# Fitting a nanobody to a Pseudomonas phage tail assembly chaperone-like protein

A tryptophan sits on a helix of our target, a phage tail assembly chaperone-like domain-containing protein from Pseudomonas. Beside it lies a valine, and one turn along come a glycine and a glutamate. Here we follow a nanobody against this surface, mutant by mutant. All structures and binding effects are computed predictions, and none is a measurement.

Target: MPYVQRTESGRIFGQFANLQPGFAEEWIEEGSPELSPIDPDQLALAERVWRDGELVAVMWLRERHRDQLEIEAPTTLTGEQFKELLVYMQALRDWPQSPDFPASQHRPISPTWLAGQIE

Starting nanobody: QVQLQESGGGLVQAGGSLRLSCAASGSLSSKTILGWYRQAPGKQRELVAVIYRRVTNYADSVKGRFTISRDNAKNTVYLQMDSLRPEDTAVYYCNAQDFGYGYKNYWGQGTQVTVSS

Predicted starting complex, target first:
């Protein structure tokens, strides 16, 4: 019946029979799925699904902006917002090649204005 | 904050079907990655299926036989399992990964699936 130590991402990396003041004070029931490690290849698969889902969620913003430019219409996103979008999309495409992949706490960070557009 | 409860497991003959459900007792946003994992006795837990937004992926061993789906209105994720084989016998766990400040990873307690020949 272990007390556990977690990484900043929340992953368990230390288990102890007794409370460890200062670093392992959280008790987890024996048999908890969190005590069974997931194969790193399985984590990478799920992380790629996240990356692909993010790209799908924002692709229409890029296409709309480009269409608006092509017909010389006023754009809905500012030029700065469009640049930030492209930077984020490129970071998403590059995510599986990052040395931090598949650690979810190191995922590319979206522009703050983006959440209001895709939800 | 989120509690996951699996249901729908049981004993089924090879070639049969089961549908697993996982209900969440909290708010699951469209930014939550949902998945099904399984663990057979003496083996590591393995990914079965994962869904985020409308993107899905499956373990090769279940591709074409299993389908993951999500009902956001019911805060529920499903796993439709068709053409079941004895090697699909395992405890099946629901998983929710809520990413954002403080990253949170939730697991259900599991539901047993047993496929007899």
């Amino acid at each position: 019946m272990p007390y556990v130590q977690r990484t900043e991402s929340g992953r368990i990396f230390g288990q102890f029979a007794n409370l460890q003041p200062g670093f392992a004070e959280e008790w987890i029931e024996e048999g908890s799925p969190e005590l069974s490690p997931i194969d790193p290849d399985q984590l990478a698969l799920a992380e790629r699904v996240w990356r692909d889902g993010e790209l799908v969620a924002v692709m229409w913003l890029r296409e709309r902006h480009r269409d608006q430019l092509e017909i010389e219409a006023p754009t809905t996103l500012t030029g700065e917002q469009f640049k930030e979008l492209l930077v984020y999309m490129q970071a998403l495409r590059d995510w599986p090649q990052s040395p931090d992949f598949p650690a979810s706490q190191h995922r590319p960070i979206s522009p703050t204005w983006l959440a209001g557009q895709i939800e | 904050q989120v509690q996951l409860q699996e249901s729908g497991g049981g004993l089924v003959q090879a070639g049969g079907s089961l549908r697993l459900s996982c209900a969440a007792s909290g708010s699951l946003s469209s930014k939550t990655i949902l998945g099904w994992y399984r663990q057979a006795p003496g083996k590591q837990r393995e990914l079965v299926a994962v869904i985020y937004r409308r993107v899905t992926n499956y373990a090769d061993s279940v591709k074409g036989r299993f389908t993951i789906s999500r009902d956001n209105a019911k805060n529920t994720v499903y796993l439709q399992m068709d053409s079941l084989r004895p090697e699909d016998t395992a405890v099946y766990y629901c998983n929710a990964q809520d990413f954002g400040y403080g990253y949170k990873n939730y697991w259900g307690q599991g539901t047993q699936v047993t496929v007899s020949s």

Numbering is sequential along each chain, without an antibody scheme. At the start, the binder's CDR2 loop lies across target V49, W50, G53 and E54, while CDR1 also touches W50. The framework meets the target between P33 and L45, and CDR3 reaches target S9 and R107. Each mutant is made from, and compared with, the best design so far, called the reference.

## V55W

Putting tryptophan in place of CDR2's V55 lowers predicted affinity. The valine rests against target V49, D52 and G53, whereas the mutant cannot be placed reliably. An indole ring is probably too bulky this close to the helix.

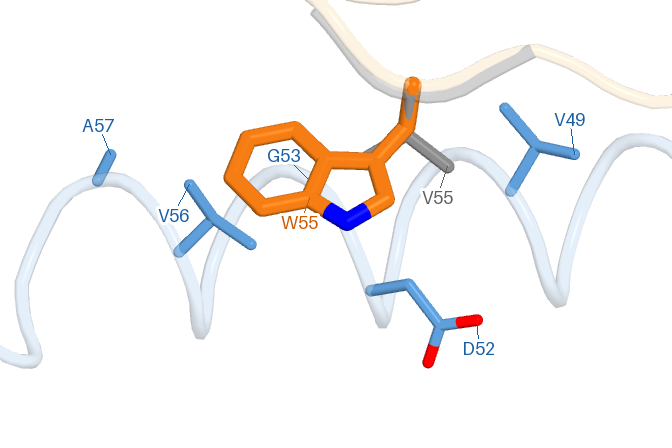
V55W overlaid on the earlier pose, with the old side chain gray, the new one orange and target residues, including V49, D52 and G53, blue. Throughout, dashed lines are the polar contacts of just the one model drawn; only those that persist from model to model count as bonds in the text.

## Y52P

With proline at CDR2 position 52, the nanobody is predicted to bind more weakly. The tyrosine covers target V49, W50, G53 and E54 and hydrogen bonds to E54. No dependable pose emerges for proline, which lacks that reach and may also distort the loop.

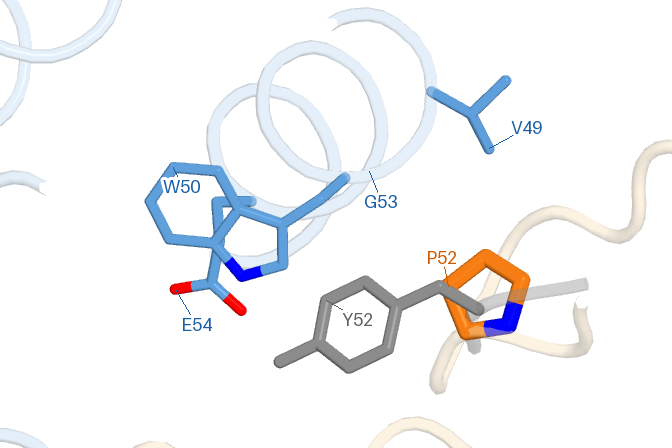
Y52P beside target V49, W50, G53 and E54.

## Y52K

The predicted effect of Y52K is negative. Lysine could in principle pair with target E54, but the binding geometry becomes uncertain. Charge seems a poor substitute for a ring lying over target V49 and W50.

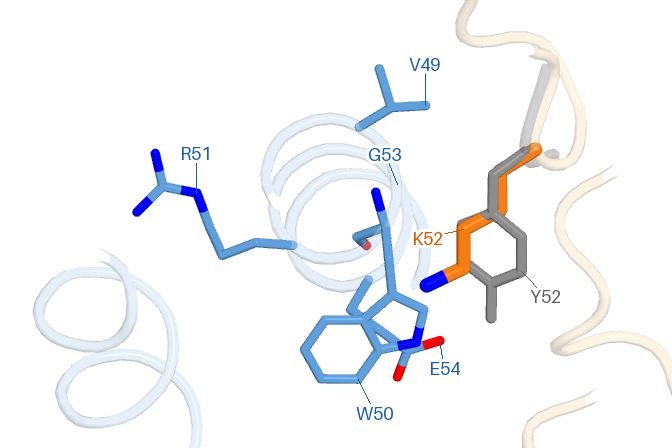
Y52K overlaid on the earlier pose, near target V49, W50 and E54.

## Y52R, F99Y and Y103R

This mutant combines Y52R in CDR2 with F99Y and Y103R in CDR3, and is predicted to bind worse. In the reference, binder Y52 covers the helix, F99 meets target R107 and Y103 meets target S9. With no trustworthy model of the new contacts, the loss cannot be assigned to one replacement.

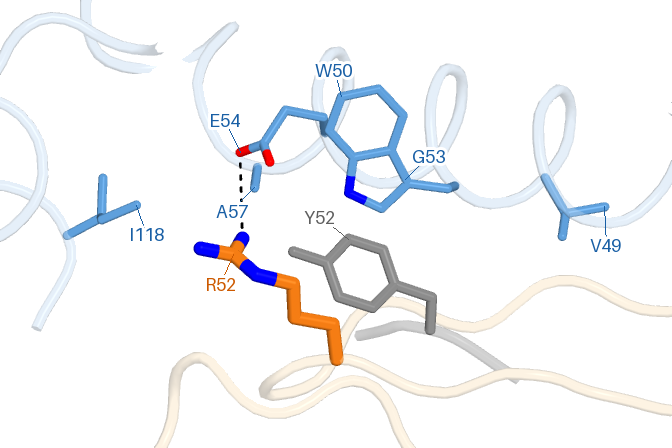
Y52R with target V49, W50, E54 and I118.

## I51K, Y52L and Y103N

Predicted affinity is lower when I51K and Y52L in CDR2 accompany Y103N in CDR3. Binder I51 only grazes target V49, so lysine there might chiefly disturb the nanobody's own packing. Leucine at 52 stays hydrophobic but cannot hydrogen bond to target E54. The pose is unresolved, and these possibilities remain entangled.

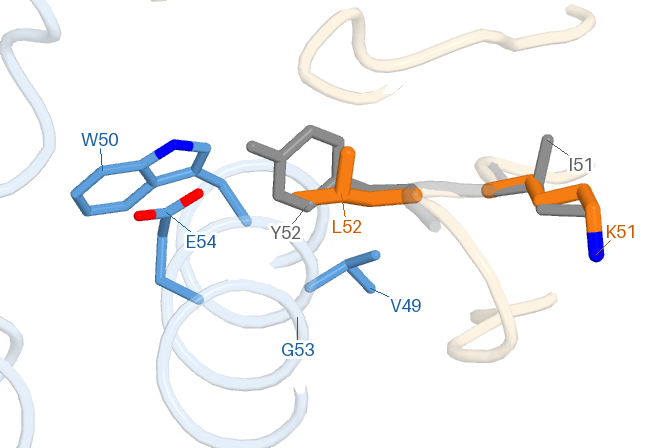
Y52L and I51K overlaid on the earlier pose, by target V49, W50, G53 and E54.

## K31M, I33Y and R53Y

Together, K31M and I33Y in CDR1 and R53Y in CDR2 have a negative predicted effect. Binder K31 has no lasting partner, but I33 leans on target W50 and R53 forms a salt bridge with target E54. Crowding the tryptophan or removing the charge could explain why no convincing pose appears. The starting design remains the reference.

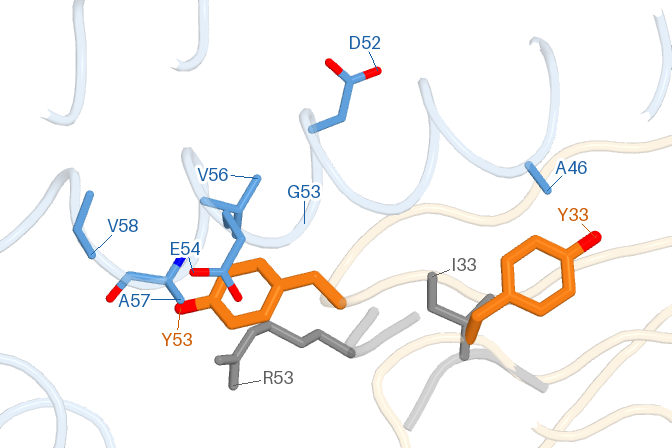
R53Y and I33Y overlaid on the earlier pose, near target A46, G53, E54 and A57.

## K31Y

Tyrosine replaces K31 in CDR1, and the mutant is predicted to bind more tightly. Where lysine makes no consistent contact, the ring brushes target E54, A115 and I118. The pose also shifts: binder Q1, N57 and Y103 pick up target F23, V49 and M1, respectively, while binder R53 leaves target G53. The gain may owe as much to this repositioning as to the ring's light contacts. K31Y is carried forward.

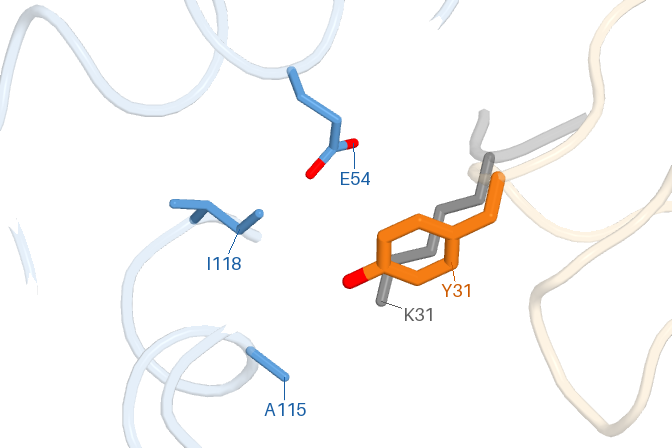
K31Y near target E54, A115 and I118, with the old binder overlaid on the new pose.

## Y58L

Y58L, at the end of CDR2, leaves predicted affinity about the same. A glancing contact with target L45 disappears, and binder Q44 gains a hydrogen bond to the backbone of target P37. The ring appears to contribute little, but the reference keeps it.

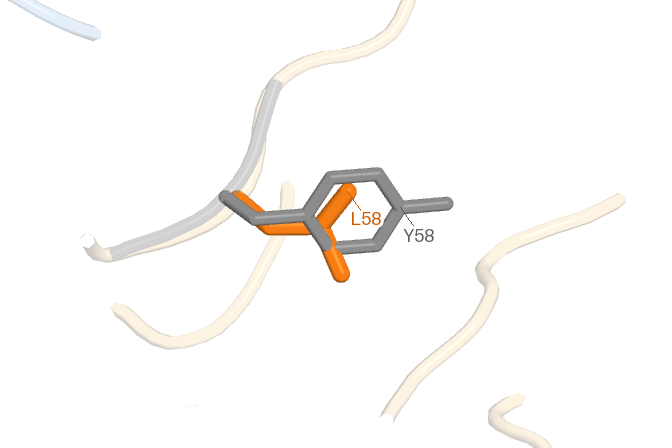
Y58L, with no target residue close enough to draw.

## T56I

The CDR2 replacement T56I is predicted to bind worse. Threonine skims target V49, while isoleucine finds no stable partner, and binder Y103 moves from target M1 to S104. These small changes do not clearly explain the result.

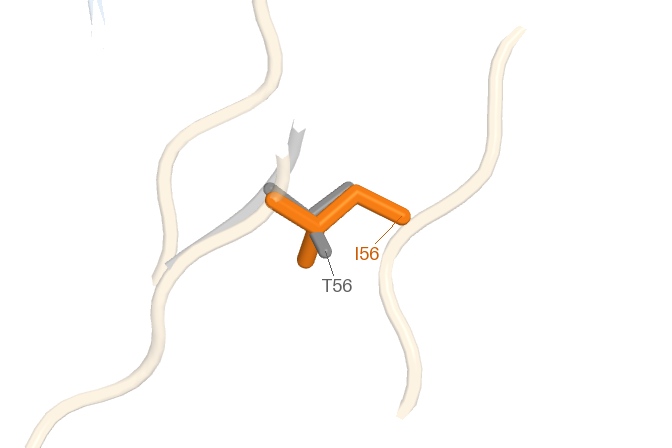
T56I, with no target residue in drawing range.

## Y52Q

With Y52Q in CDR2, predicted affinity is far lower. Glutamine can donate a hydrogen bond, as tyrosine does to target E54, yet the mutant has no reliable pose. This suggests that the broad aromatic surface against target V49, W50 and G53 matters a great deal.

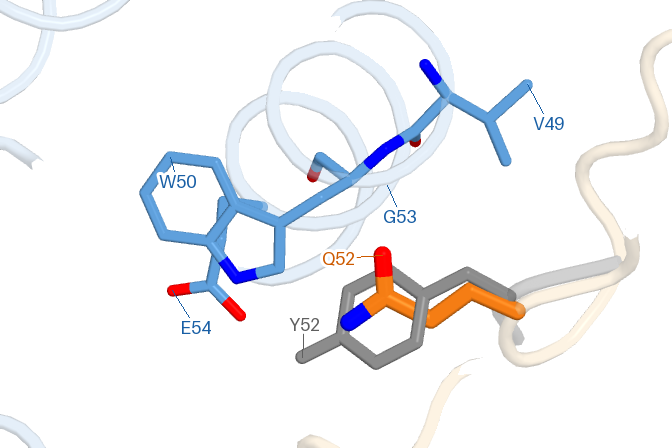
Y52Q overlaid on the earlier pose, beside target V49, W50, G53 and E54.

## I33L, I51L and V55L

Leucines replace I33 in CDR1 and I51 and V55 in CDR2, and the predicted effect is negative. Binder residue 33 trades target W50 for A46. Binder residues 51 and 55 both lose touch with target V49, although L55 retains target D52 and G53. New contacts elsewhere, including a hydrogen bond from binder Q97 to target S104, apparently cannot offset the thinner coverage of the hydrophobic patch.

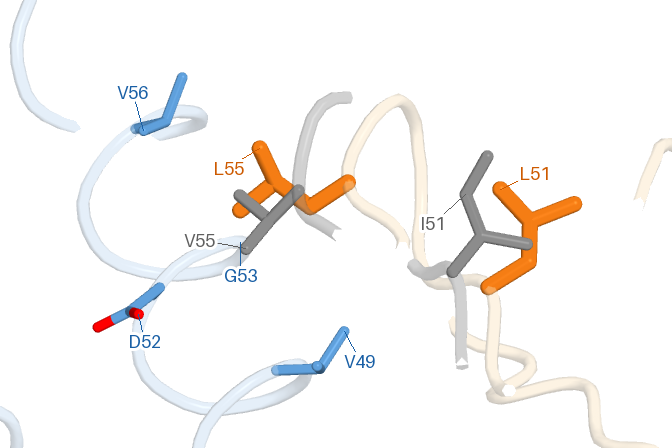
V55L and I51L with target V49, D52, G53 and V56.

## I33M, F99Y and K104P

Combining I33M in CDR1 with F99Y and K104P in CDR3 gives higher predicted affinity. Flexible methionine keeps isoleucine's contact with target W50 and adds A46. Binder residue 99 moves from target S104 and R107 onto W50. Proline sits against target F16, as the lysine does, and may stiffen the loop.

Elsewhere, binder R53 regains target G53, while binder N57 loses target V49 and binder Y103 loses target M1 and a backbone hydrogen bond with A17. Fuller packing around the tryptophan is a plausible explanation, though no replacement is tested alone. All three enter the reference.

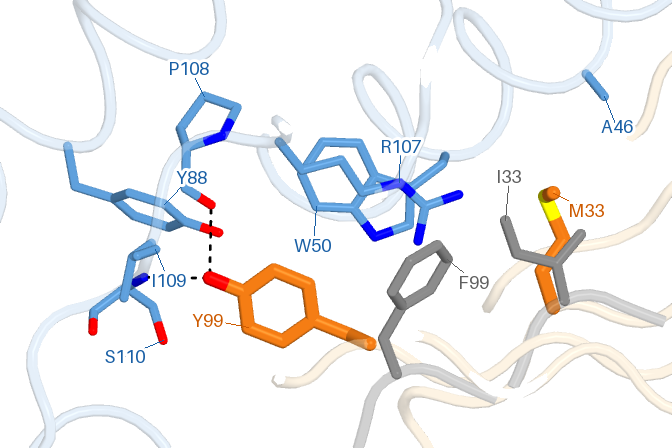
F99Y and I33M near target A46, W50 and R107.

## R53K

Predicted binding is essentially unchanged by R53K in CDR2. Lysine preserves the salt bridge to target E54 and the contact with A57, though not the one with G53. Either positive side chain seems to serve, and the reference retains arginine.

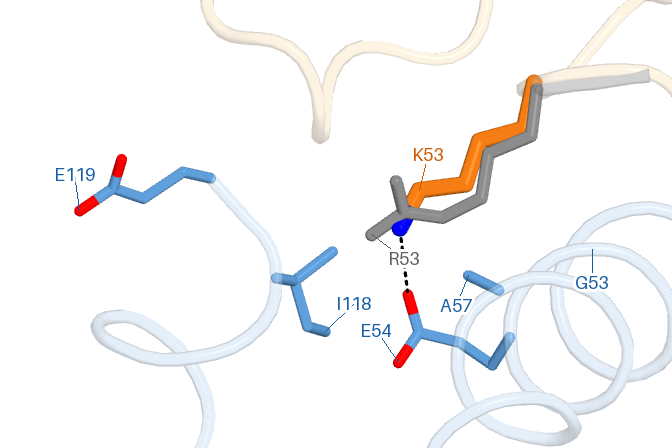
R53K beside target G53, E54 and A57.

## Y103L

Changing CDR3's Y103 to leucine gives a mutant predicted to bind more weakly. The tyrosine now lies against target S104 and Q105, and leucine holds neither. The pose shifts, separating binder Q1 from target F23 and binder P104 from target F16, and breaking a backbone hydrogen bond between binder N105 and target Q15. The ring may therefore help position the whole loop.

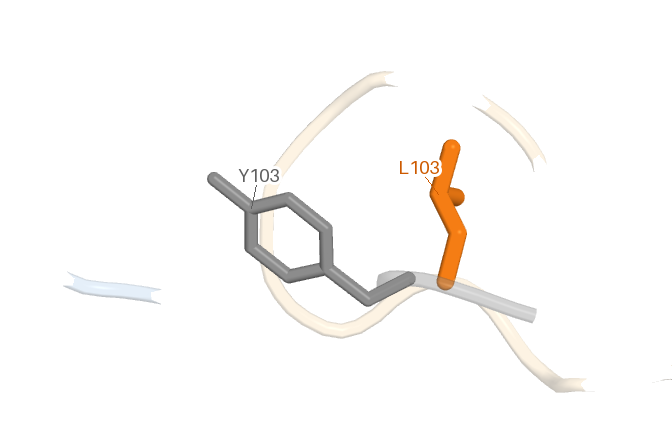
Y103L, with the old binder overlaid on the new pose and no target residue near enough to draw.

## M33Y, Y52K and Y99F

M33Y, Y52K and Y99F, one in each CDR, have a strongly negative predicted effect. All three original side chains touch target W50, and the mutant cannot be docked with confidence. Y52K is unfavorable alone in an earlier background, so it probably contributes, but the shares of the others are unknown.

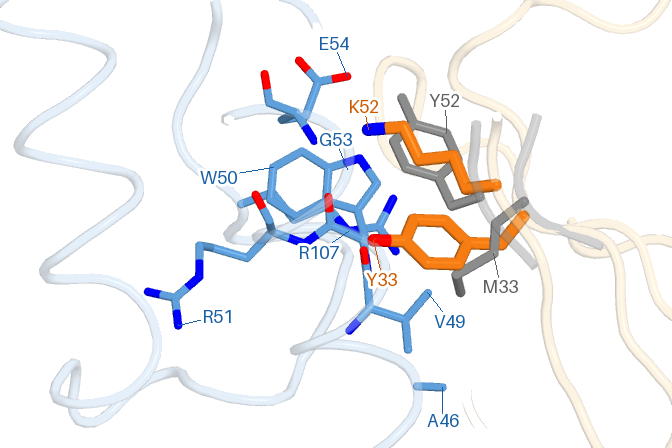
Y52K and M33Y overlaid on the earlier pose, near target A46, V49, W50 and E54.

## Y31R

With arginine replacing Y31 in CDR1, the nanobody is predicted to bind better. In this reference the tyrosine has no persistent contact, whereas arginine hydrogen bonds to target S110. Binder S30 gains a hydrogen bond to the backbone of target E119, binder R45 meets target I38, and binder R53 slips off target G53. Since the original lysine is also positive, arginine's reach and hydrogen bonding probably matter more than charge alone. Y31R is kept.

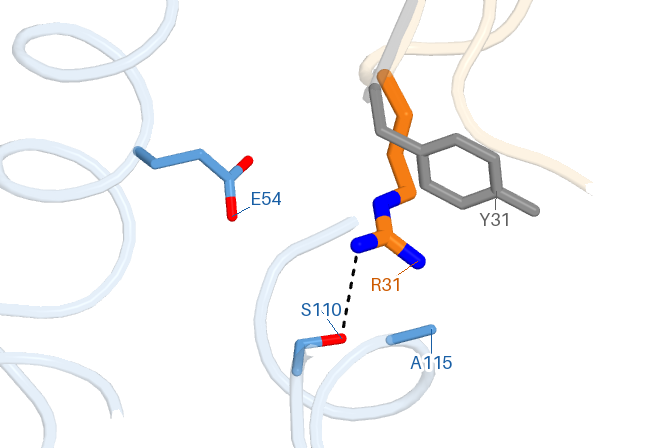
Y31R with target E54, S110 and A115.

## G100T

G100T in CDR3 lowers predicted affinity. Neither residue engages the target consistently, and binder R31 even gains a salt bridge to target E54, so the contacts offer no explanation. The loop may need glycine's backbone freedom.

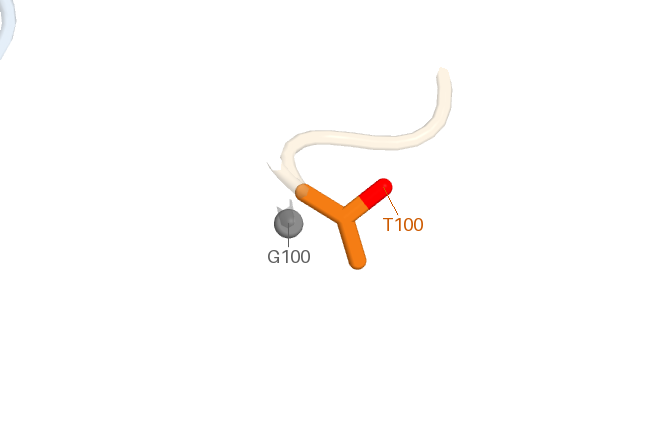
G100T, with no target residue close enough to show.

## The resulting design

The best design is the Y31R mutant, which differs from the start by K31R, I33M, F99Y and K104P. It is predicted to bind far more tightly than the starting nanobody, with a confidently modelled interface.

Final nanobody: QVQLQESGGGLVQAGGSLRLSCAASGSLSSRTMLGWYRQAPGKQRELVAVIYRRVTNYADSVKGRFTISRDNAKNTVYLQMDSLRPEDTAVYYCNAQDYGYGYPNYWGQGTQVTVSS

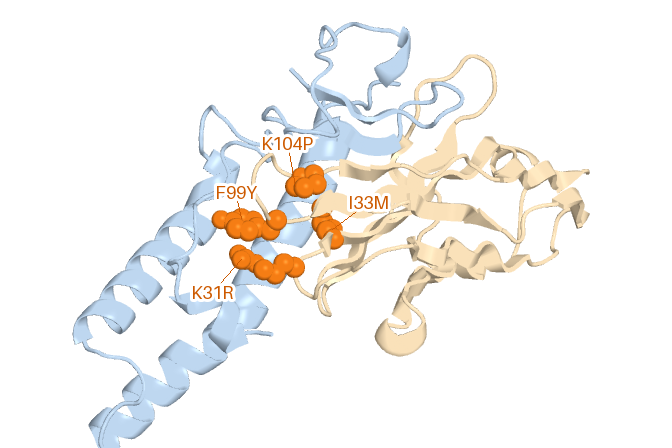
The final complex, with the target pale blue, the binder pale orange and side chains that differ from the start as orange spheres.

## What this target wants

The predictions favor close, well-shaped coverage of the target helix around V49, W50, G53 and E54. On the binder, that means tyrosine at 52 for both packing and hydrogen bonding, compact valine at 55, and arginine or lysine at 53 to pair with target E54. Methionine at binder position 33 spans target A46 and W50, and is favored in combination with Y99 and P104.

Around this core, the models prefer arginine at 31 reaching target S110 and tyrosine at 103 against target S104 and Q105. The binder's framework residues Y37, R45 and W107 surround target I38, and its L47 meets target Q42 and L45, though none of these is varied.

The predictions argue against replacing binder Y52, putting a bulky ring at 55, or assuming that leucine can stand in for any hydrophobic residue. They also advise care at binder T56 and G100, where replacements lower predicted affinity despite little direct contact with the target.